Client: The target is Group 1 truncated hemoglobin from Actinomycetes: MTQIIDSDTEVGDISEAAEQVPEDASLYERLGGAYAIAGAVDVLVDRLFANALVNANAGVHAHHGNAANGPGYKFLVTAWSIEAAGGPKCYLGRDMIAAHDGLSIDPAGFDAVAMEIAATLMFLGVPALERDEFNAIIESYRGQVMQAGTV

The starting minibinder is: QDDDDDDDDDDESSEERLRRYFKMYSEASKESRKKVKKVEKKWRKIVSSKDKDDEDAKKELKKLREKPKELDEEFIEKLQEISEKAKKYFI

Predicted complex (target, then binder):
């Protein structure tokens, strides 16, 4: 398991970019920009599609159980994440309430997604400050995501 | 003339059209990351050499530092193009 030279190897663009960016830079810049976020989302979506806790919701399972939906999810999550982190506007899809309409996401379902996001960021070596900031953004949408079942 | 490599016909559904756009994203994402890896490879080659402090090496490192931002802007433009084309199917 040693495809990487031990002495000076760094994994992922996100780690390297975070070291070189000023303190007042946006989260988008500190995460390494659009292609770094796209790379992270590529890993995340594959992990979400394979996560049994995430897929316990029948509506979510119907979407995740079809691998042909992968490229679309990767596009939408990438575009959303870029904008959510303070990057350029490139997400023209539905807002979070409309995007989750009819899925009836409960607290356990939201937690499963949030936990997978946090785990993926750790796996990719994203520094703790940037992980905490992105995880807080995700948590701020809990109410909107769950609202489809109450309104 | 129509403007319509999208039009046709009774053969391409909205779902098929969206799938084409998402395939364009997949291809653009792969190409962008491939270009960035190539820049990183050149960077690593220079910084690991004994000549890394040469003026020619310093000039090349400066160019390579600017390249990822240029590639990022190109990728963003592509994402925005795909979003605009796909937007009407998210009504």
């Amino acid at each position: 398991m040693t495809q990487i030279i031990d002495s000076d190897t760094e994994v992922g663009d996100i780690s390297e970019a975070a070291e070189q960016v000023p303190e007042d830079a946006s989260l988008y810049e500190r995460l390494g920009g659009a292609y770094a976020i796209a790379g992270a989302v590529d890993v995340l979506v594959d992990r979400l599609f394979a996560n049994a806790l995430v897929n316990a919701n029948a509506g979510v399972h119907a979407h995740h159980g079809n691998a042909a939906n992968g490229p679309g999810y990767k596009f939408l999550v990438t575009a959303w994440s870029i904008e959510a982190a303070g990057g350029p506007k490139c997400y023209l899809g539905r807002d979070m309430i409309a995007a989750h309409d009819g899925l009836s996401i409960d607290p356990a379902g939201f937690d499963a997604v949030a936990m997978e996001i946090a785990a993926t960021l750790m796996f990719l070596g994203v520094p703790a400050l940037e992980r905490d900031e992105f995880n807080a953004i995700i948590e701020s949408y809990r109410g909107q995501v769950m609202q489809a079942g109450t309104v | 003339q129509d403007d319509d490599d999208d039009d046709d016909d009774d053969d391409e559904s909205s779902e098929e059209r969206l799938r084409r756009y998402f395939k364009m994203y997949s291809e653009a994402s792969k190409e962008s990351r491939k270009k960035v890896k190539k820049v990183e490879k050149k960077w690593r080659k220079i910084v690991s050499s004994k000549d890394k402090d040469d003026e020619d090496a310093k000039k090349e490192l400066k160019k390579l530092r600017e390249k990822p931002k240029e590639l990022d802007e190109e990728f963003i433009e592509k994402l925005q193009e795909i979003s605009e084309k796909a937007k009407k199917y998210f009504i």

Consultant: All structures and changes in binding here are computed, not measured.

Client: What does p.Ser83Asp do to the binder?

Consultant: Ser83, in the second helix, hydrogen-bonds to the target's Cys90 backbone and touches its Leu92. Predicted binding is sharply reduced, with no reliable bound structure. A larger, charged group probably fits poorly here. The starting design remains the template.

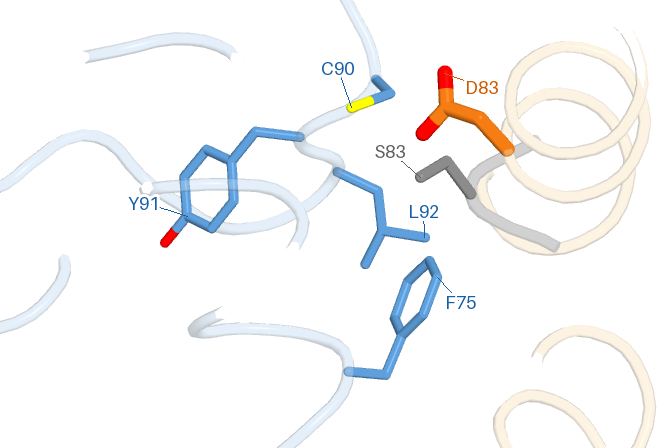
p.Ser83Asp near target Cys90 and Leu92, with the old side chain gray, the new one orange and target residues blue. These views use one predicted model apiece and draw its polar contacts as dashes; the text goes by what most predictions agree on, which may be fewer bonds.

Client: How about p.Glu40Leu/p.Ser83Ala/p.Lys87Ala?

Consultant: Glu40, in the first helix, sits near the target's like-charged Asp13, while Lys87 joins Ser83 against target Leu92. Predicted binding is essentially unchanged, so the template stays. Leu40 meets Asp13, and both alanines still reach Leu92. Position 83's hydrogen bond disappears, though new polar contacts from binder Arg19 and Arg33 may compensate.

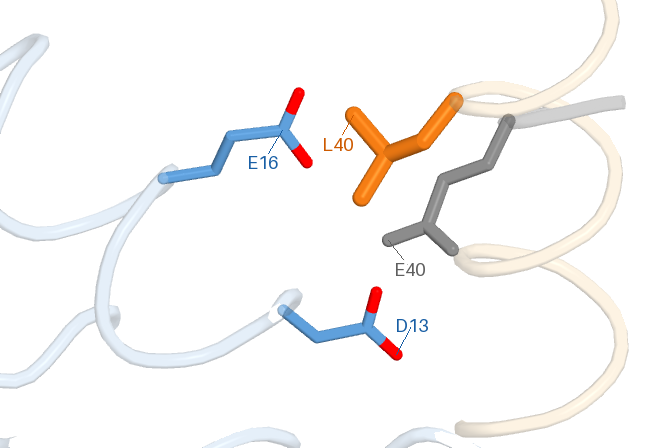
p.Glu40Leu beside target Asp13 and Glu16.

Client: And p.Ser83Leu?

Consultant: This replaces the same serine beside target Cys90 and Leu92. The variant is predicted to bind far more weakly, cannot be placed reliably and is dropped. Leucine is uncharged, so bulk alone seems enough to cause trouble.

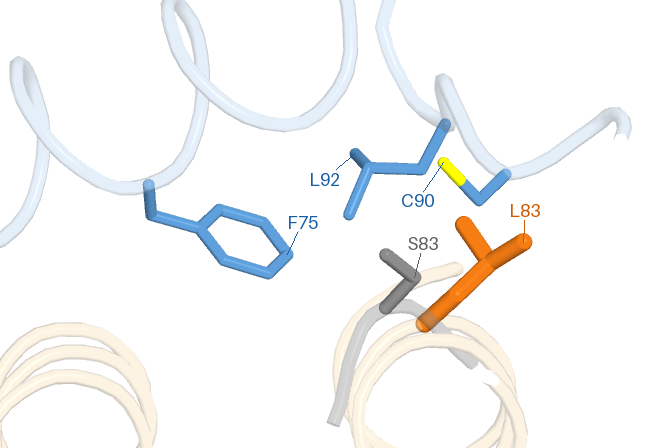
p.Ser83Leu among target Phe75, Cys90 and Leu92.

Client: What comes of p.Arg33Lys/p.Phe75Ser/p.Ile91Met?

Consultant: The binder's Phe75 rests against target Ala34, Tyr35 and Ala38. Arg33 only grazes that region, and Ile91 has no lasting contact. Predicted binding is much weaker, with no dependable complex, and the template stands. Losing the ring's hydrophobic surface is a plausible cause, but it isn't isolated.

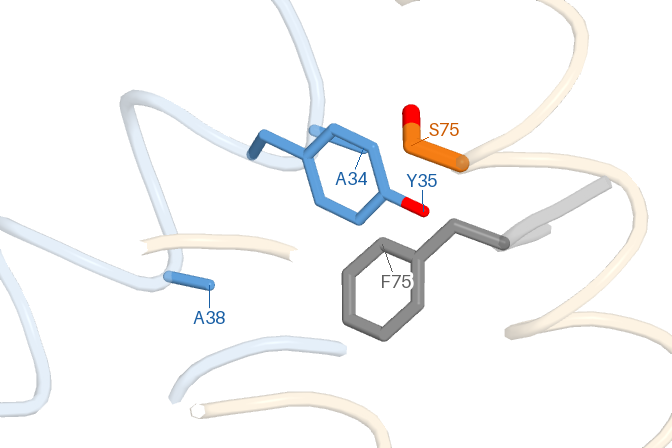
p.Phe75Ser facing target Ala34, Tyr35 and Ala38.

Client: Suppose the step is p.Arg33Tyr/p.Phe75Ile/p.Ser83Tyr?

Consultant: These replace the peripheral arginine, the ring against target Tyr35 and the serine beside target Cys90. Predicted binding falls steeply, the placement is uncertain, and nothing is kept. Crowding at 83 could explain it, so we can't judge isoleucine at 75.

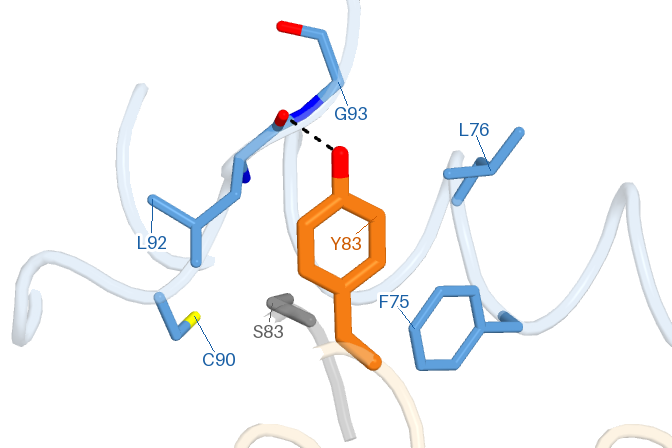
p.Ser83Tyr near target Phe75, Cys90 and Leu92.

Client: What about p.Tyr25Phe/p.Glu40Asp/p.Asp72Phe?

Consultant: Tyr25 contacts target Lys74, Phe75 and Thr78, hydrogen-bonding to the threonine. Asp72 hydrogen-bonds to target Tyr28 and the backbone of Ala34 and Tyr35, and Glu40 neighbors target Asp13. Predicted binding is greatly reduced, with no trustworthy arrangement, so the template holds. Neither phenylalanine side chain can make those hydrogen bonds. I suspect position 72 most, since exposed backbone NH groups near a helix's start suit a carboxylate.

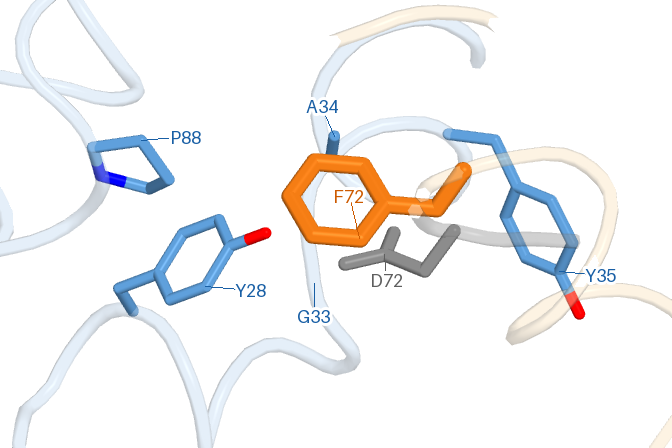
p.Asp72Phe near target Tyr28, Ala34 and Tyr35.

Client: How does p.Phe75Arg/p.Ser83Leu/p.Glu84Arg fare?

Consultant: Besides the ring against target Tyr35 and the serine by target Cys90, this changes Glu84, which brushes target Leu92. Predicted binding is far weaker, no convincing complex emerges, and the variant is discarded. Leu83 does that alone, so we learn little about either arginine.

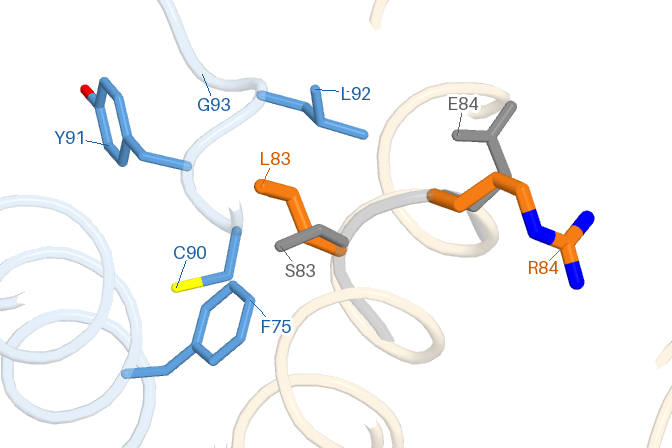
p.Ser83Leu/p.Glu84Arg laid onto the earlier design's pose, near target Cys90 and Leu92.

Client: What happens with p.Pro68Ile?

Consultant: Pro68, in the second helix, just skims target Tyr35. Predicted binding is about the same, and the swap isn't adopted. Isoleucine also only skims that ring, apparently adding little buried surface. The binder shifts, and its Asp72 loses touch with Tyr35.

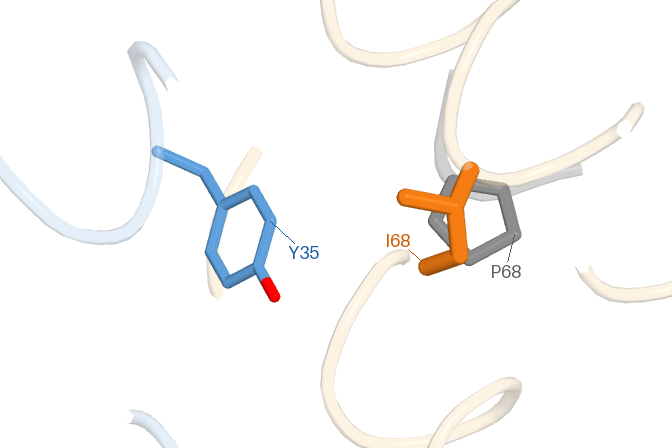
p.Pro68Ile beside target Tyr35.

Client: And p.Glu40Met?

Consultant: This removes the negative charge near target Asp13. Predicted binding is effectively unchanged, as is the template. Methionine finds no stable partner, and any repulsion it relieves was probably minor.

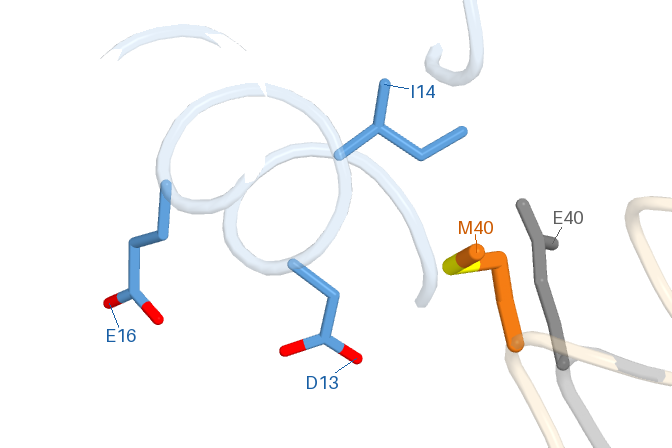
p.Glu40Met near target Asp13, Ile14 and Glu16.

Client: What does p.Ser26Met give?

Consultant: Ser26, in the first helix, hardly reaches target Pro71. Predicted binding is improved, and this becomes the template. Methionine lies against target Pro71 and Lys74. Its long, flexible side chain probably covers the proline ring and the lysine's hydrocarbon stem, surface that serine is too short to bury.

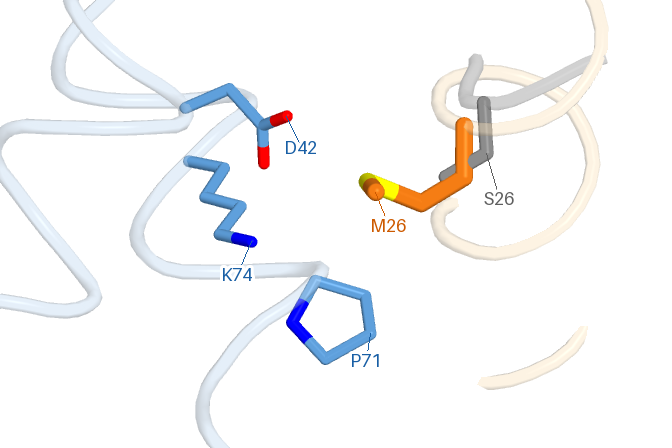
p.Ser26Met near target Pro71 and Lys74.

Client: On that template, what about p.Arg33Lys/p.Leu79Ile/p.Phe90Tyr?

Consultant: Here Arg33 touches target Gly39 and forms a salt bridge with target Asp42. Leu79 meets target Phe75 and Cys90, and Phe90, in the binder's tail, meets target Leu76 and Gly93. The variant is predicted to bind more tightly, so all three swaps enter the template.

Lys33 moves against target Tyr35, giving up the salt bridge. Ile79 keeps Cys90 but leaves Phe75, and Tyr90 adds target Leu92. Binder Asp72 loses some contacts, including its bond to the Tyr35 backbone. Better coverage of Tyr35 and Leu92 may outweigh the losses, but no single swap can be credited.

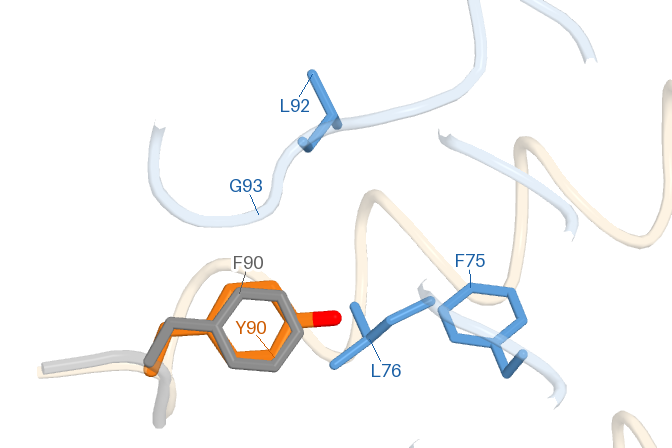
p.Phe90Tyr near target Leu76, Leu92 and Gly93.

Client: How about p.Phe22Glu?

Consultant: Phe22, in the first helix, covers target Pro71, Gly72 and Phe75. Predicted binding holds roughly steady, and the template keeps phenylalanine. Glutamate retains Pro71 and Gly72 but loses Phe75. The contacts don't explain why trading a ring for a charge costs so little.

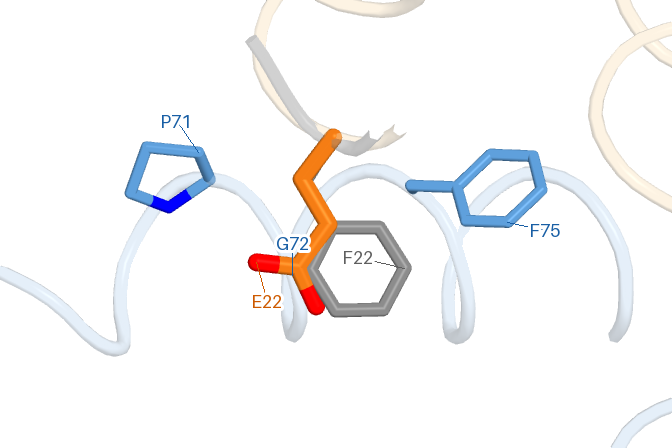
p.Phe22Glu beside target Pro71, Gly72 and Phe75.

Client: What does p.Lys37Arg change?

Consultant: Lys37, in the first helix, has no persistent target contact. Predicted binding is much the same, so lysine stays. Arginine keeps the charge and only brushes target Tyr35, probably too lightly to matter. Binder Trp43 loses its contact with target Ile14.

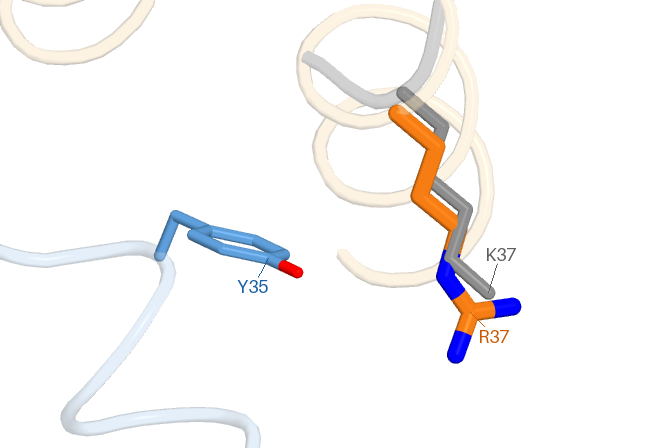
p.Lys37Arg near target Tyr35.

Client: And p.Arg44Ser?

Consultant: Arg44, further along that helix, also lacks a regular partner. There is no real change in predicted binding, and the template stays. Serine grazes target Gly12, while binder Asp72 regains target Gly33. Position 44 looks peripheral.

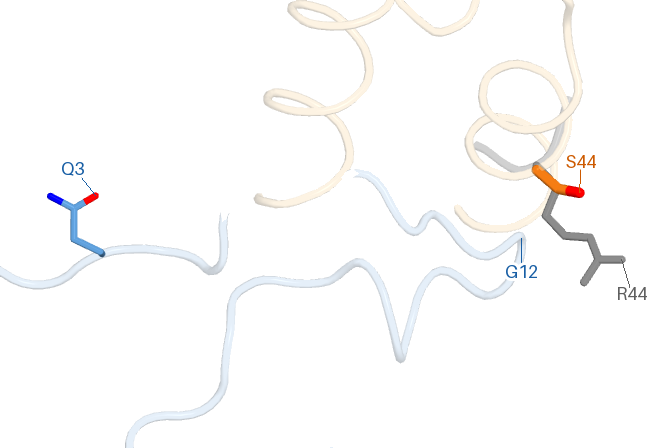
p.Arg44Ser near target Gln3 and Gly12.

Client: What follows from p.Tyr25Phe/p.Val36Ile/p.Glu40Met?

Consultant: Tyr25 has its hydrogen bond to target Thr78, Val36 leans on target Tyr35, and Glu40 now has no consistent contact. Predicted binding is weaker, and the swaps are dropped. Phe25 keeps the ring contacts without the hydrogen bond, Ile36 still meets Tyr35, and Met40 stays free. Binder Ile79 gains target Phe75, while Trp43 loses target Ile14. Met40 alone was neutral earlier, so I suspect the missing hydroxyl, though the extra bulk at 36 could contribute.

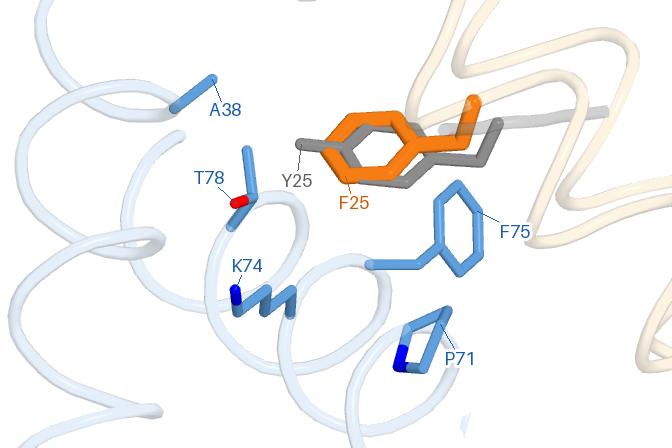
p.Tyr25Phe near target Lys74, Phe75 and Thr78.

Client: How does p.Lys37Arg/p.Arg44His/p.Val47Lys turn out?

Consultant: None of these first-helix residues keeps a hold on the target. Predicted binding is practically unchanged, so the template remains. His44 meets target Asp13, while Arg37 and Lys47 find no lasting partner. This edge seems to accept varied chemistry without rewarding it.

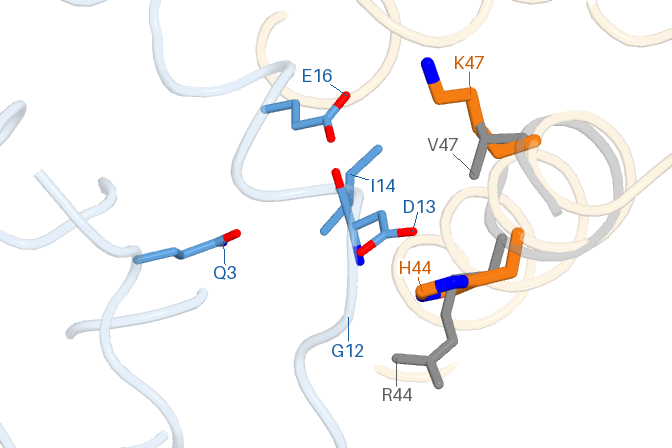
p.Arg44His/p.Val47Lys near target Gly12, Asp13 and Ile14.

Client: What about p.Ser83Ala by itself?

Consultant: Ser83 still bonds to the target's Cys90 backbone and touches its Leu92. Predicted binding is about level, and serine is retained. Alanine keeps Leu92 and loses the hydrogen bond. Set beside aspartate and leucine, this suggests that smallness matters more here than the hydroxyl.

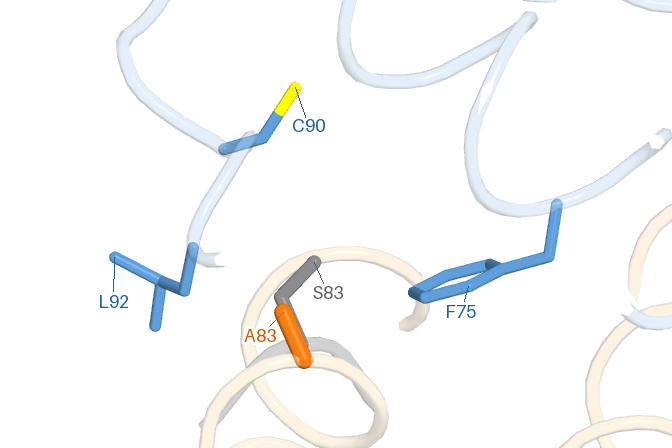
p.Ser83Ala among target Phe75, Cys90 and Leu92.

Client: And p.Arg44Lys/p.Ile76Trp/p.Glu84Thr?

Consultant: Ile76, in the second helix, nestles among target Ala34, Ile82 and Pro88. Glu84 now rests on target Leu92, and Arg44 is free. The variant is predicted to bind much more weakly, with no credible placement, and isn't kept. Position 44 tolerates other swaps, and tryptophan may well overfill the space at 76, but Thr84 can't be ruled out.

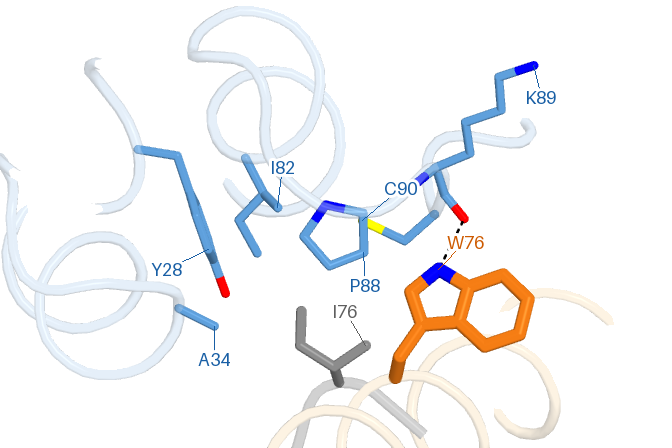
p.Ile76Trp near target Ala34, Ile82 and Pro88.

Client: Which design comes out best?

Consultant: The template carrying p.Ser26Met/p.Arg33Lys/p.Leu79Ile/p.Phe90Tyr. Its predicted binding is much stronger than the starting design's, and its interface is modelled with confidence.

Its sequence is: QDDDDDDDDDDESSEERLRRYFKMYMEASKESKKKVKKVEKKWRKIVSSKDKDDEDAKKELKKLREKPKELDEEFIEKIQEISEKAKKYYI

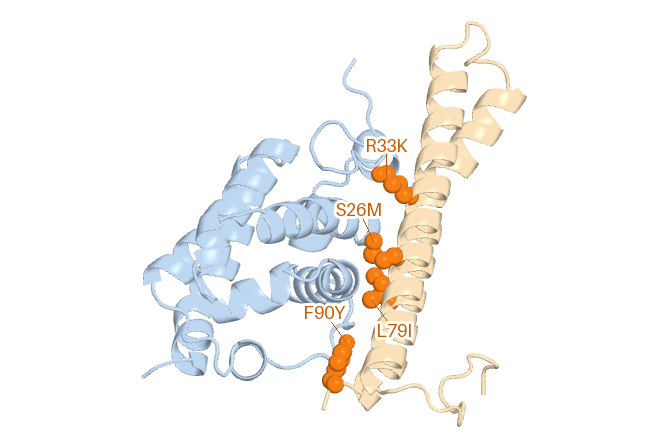
The final complex, with the target pale blue, the binder pale orange and side chains that differ from the start as orange spheres.

Client: So what does this target want from a binder?

Consultant: The predictions favor two helices presenting closely fitted, largely hydrophobic side chains. On the first, they favor a long nonpolar residue at 26, such as methionine, over target Pro71 and Lys74. Tyrosine at 25 appears useful for reaching target Thr78 with its hydroxyl.

On the second, the clearest preference is a small residue at 83, serine or alanine, beside target Cys90 and Leu92. Evidence from combined swaps also favors keeping Asp72 for hydrogen bonds to target Tyr28 and Ala34, Phe75 against target Tyr35 and Ala38, and Ile76 by target Ile82 and Pro88. Lys33, Ile79 and Tyr90 are favored as a set.

The predictions argue against bulk or an aspartate at 83 and, less certainly, against large rings at 72 or 76 and removing the ring at 75. The swaps tried at 22, 37, 40, 44, 47 and 68 bring no predicted gain.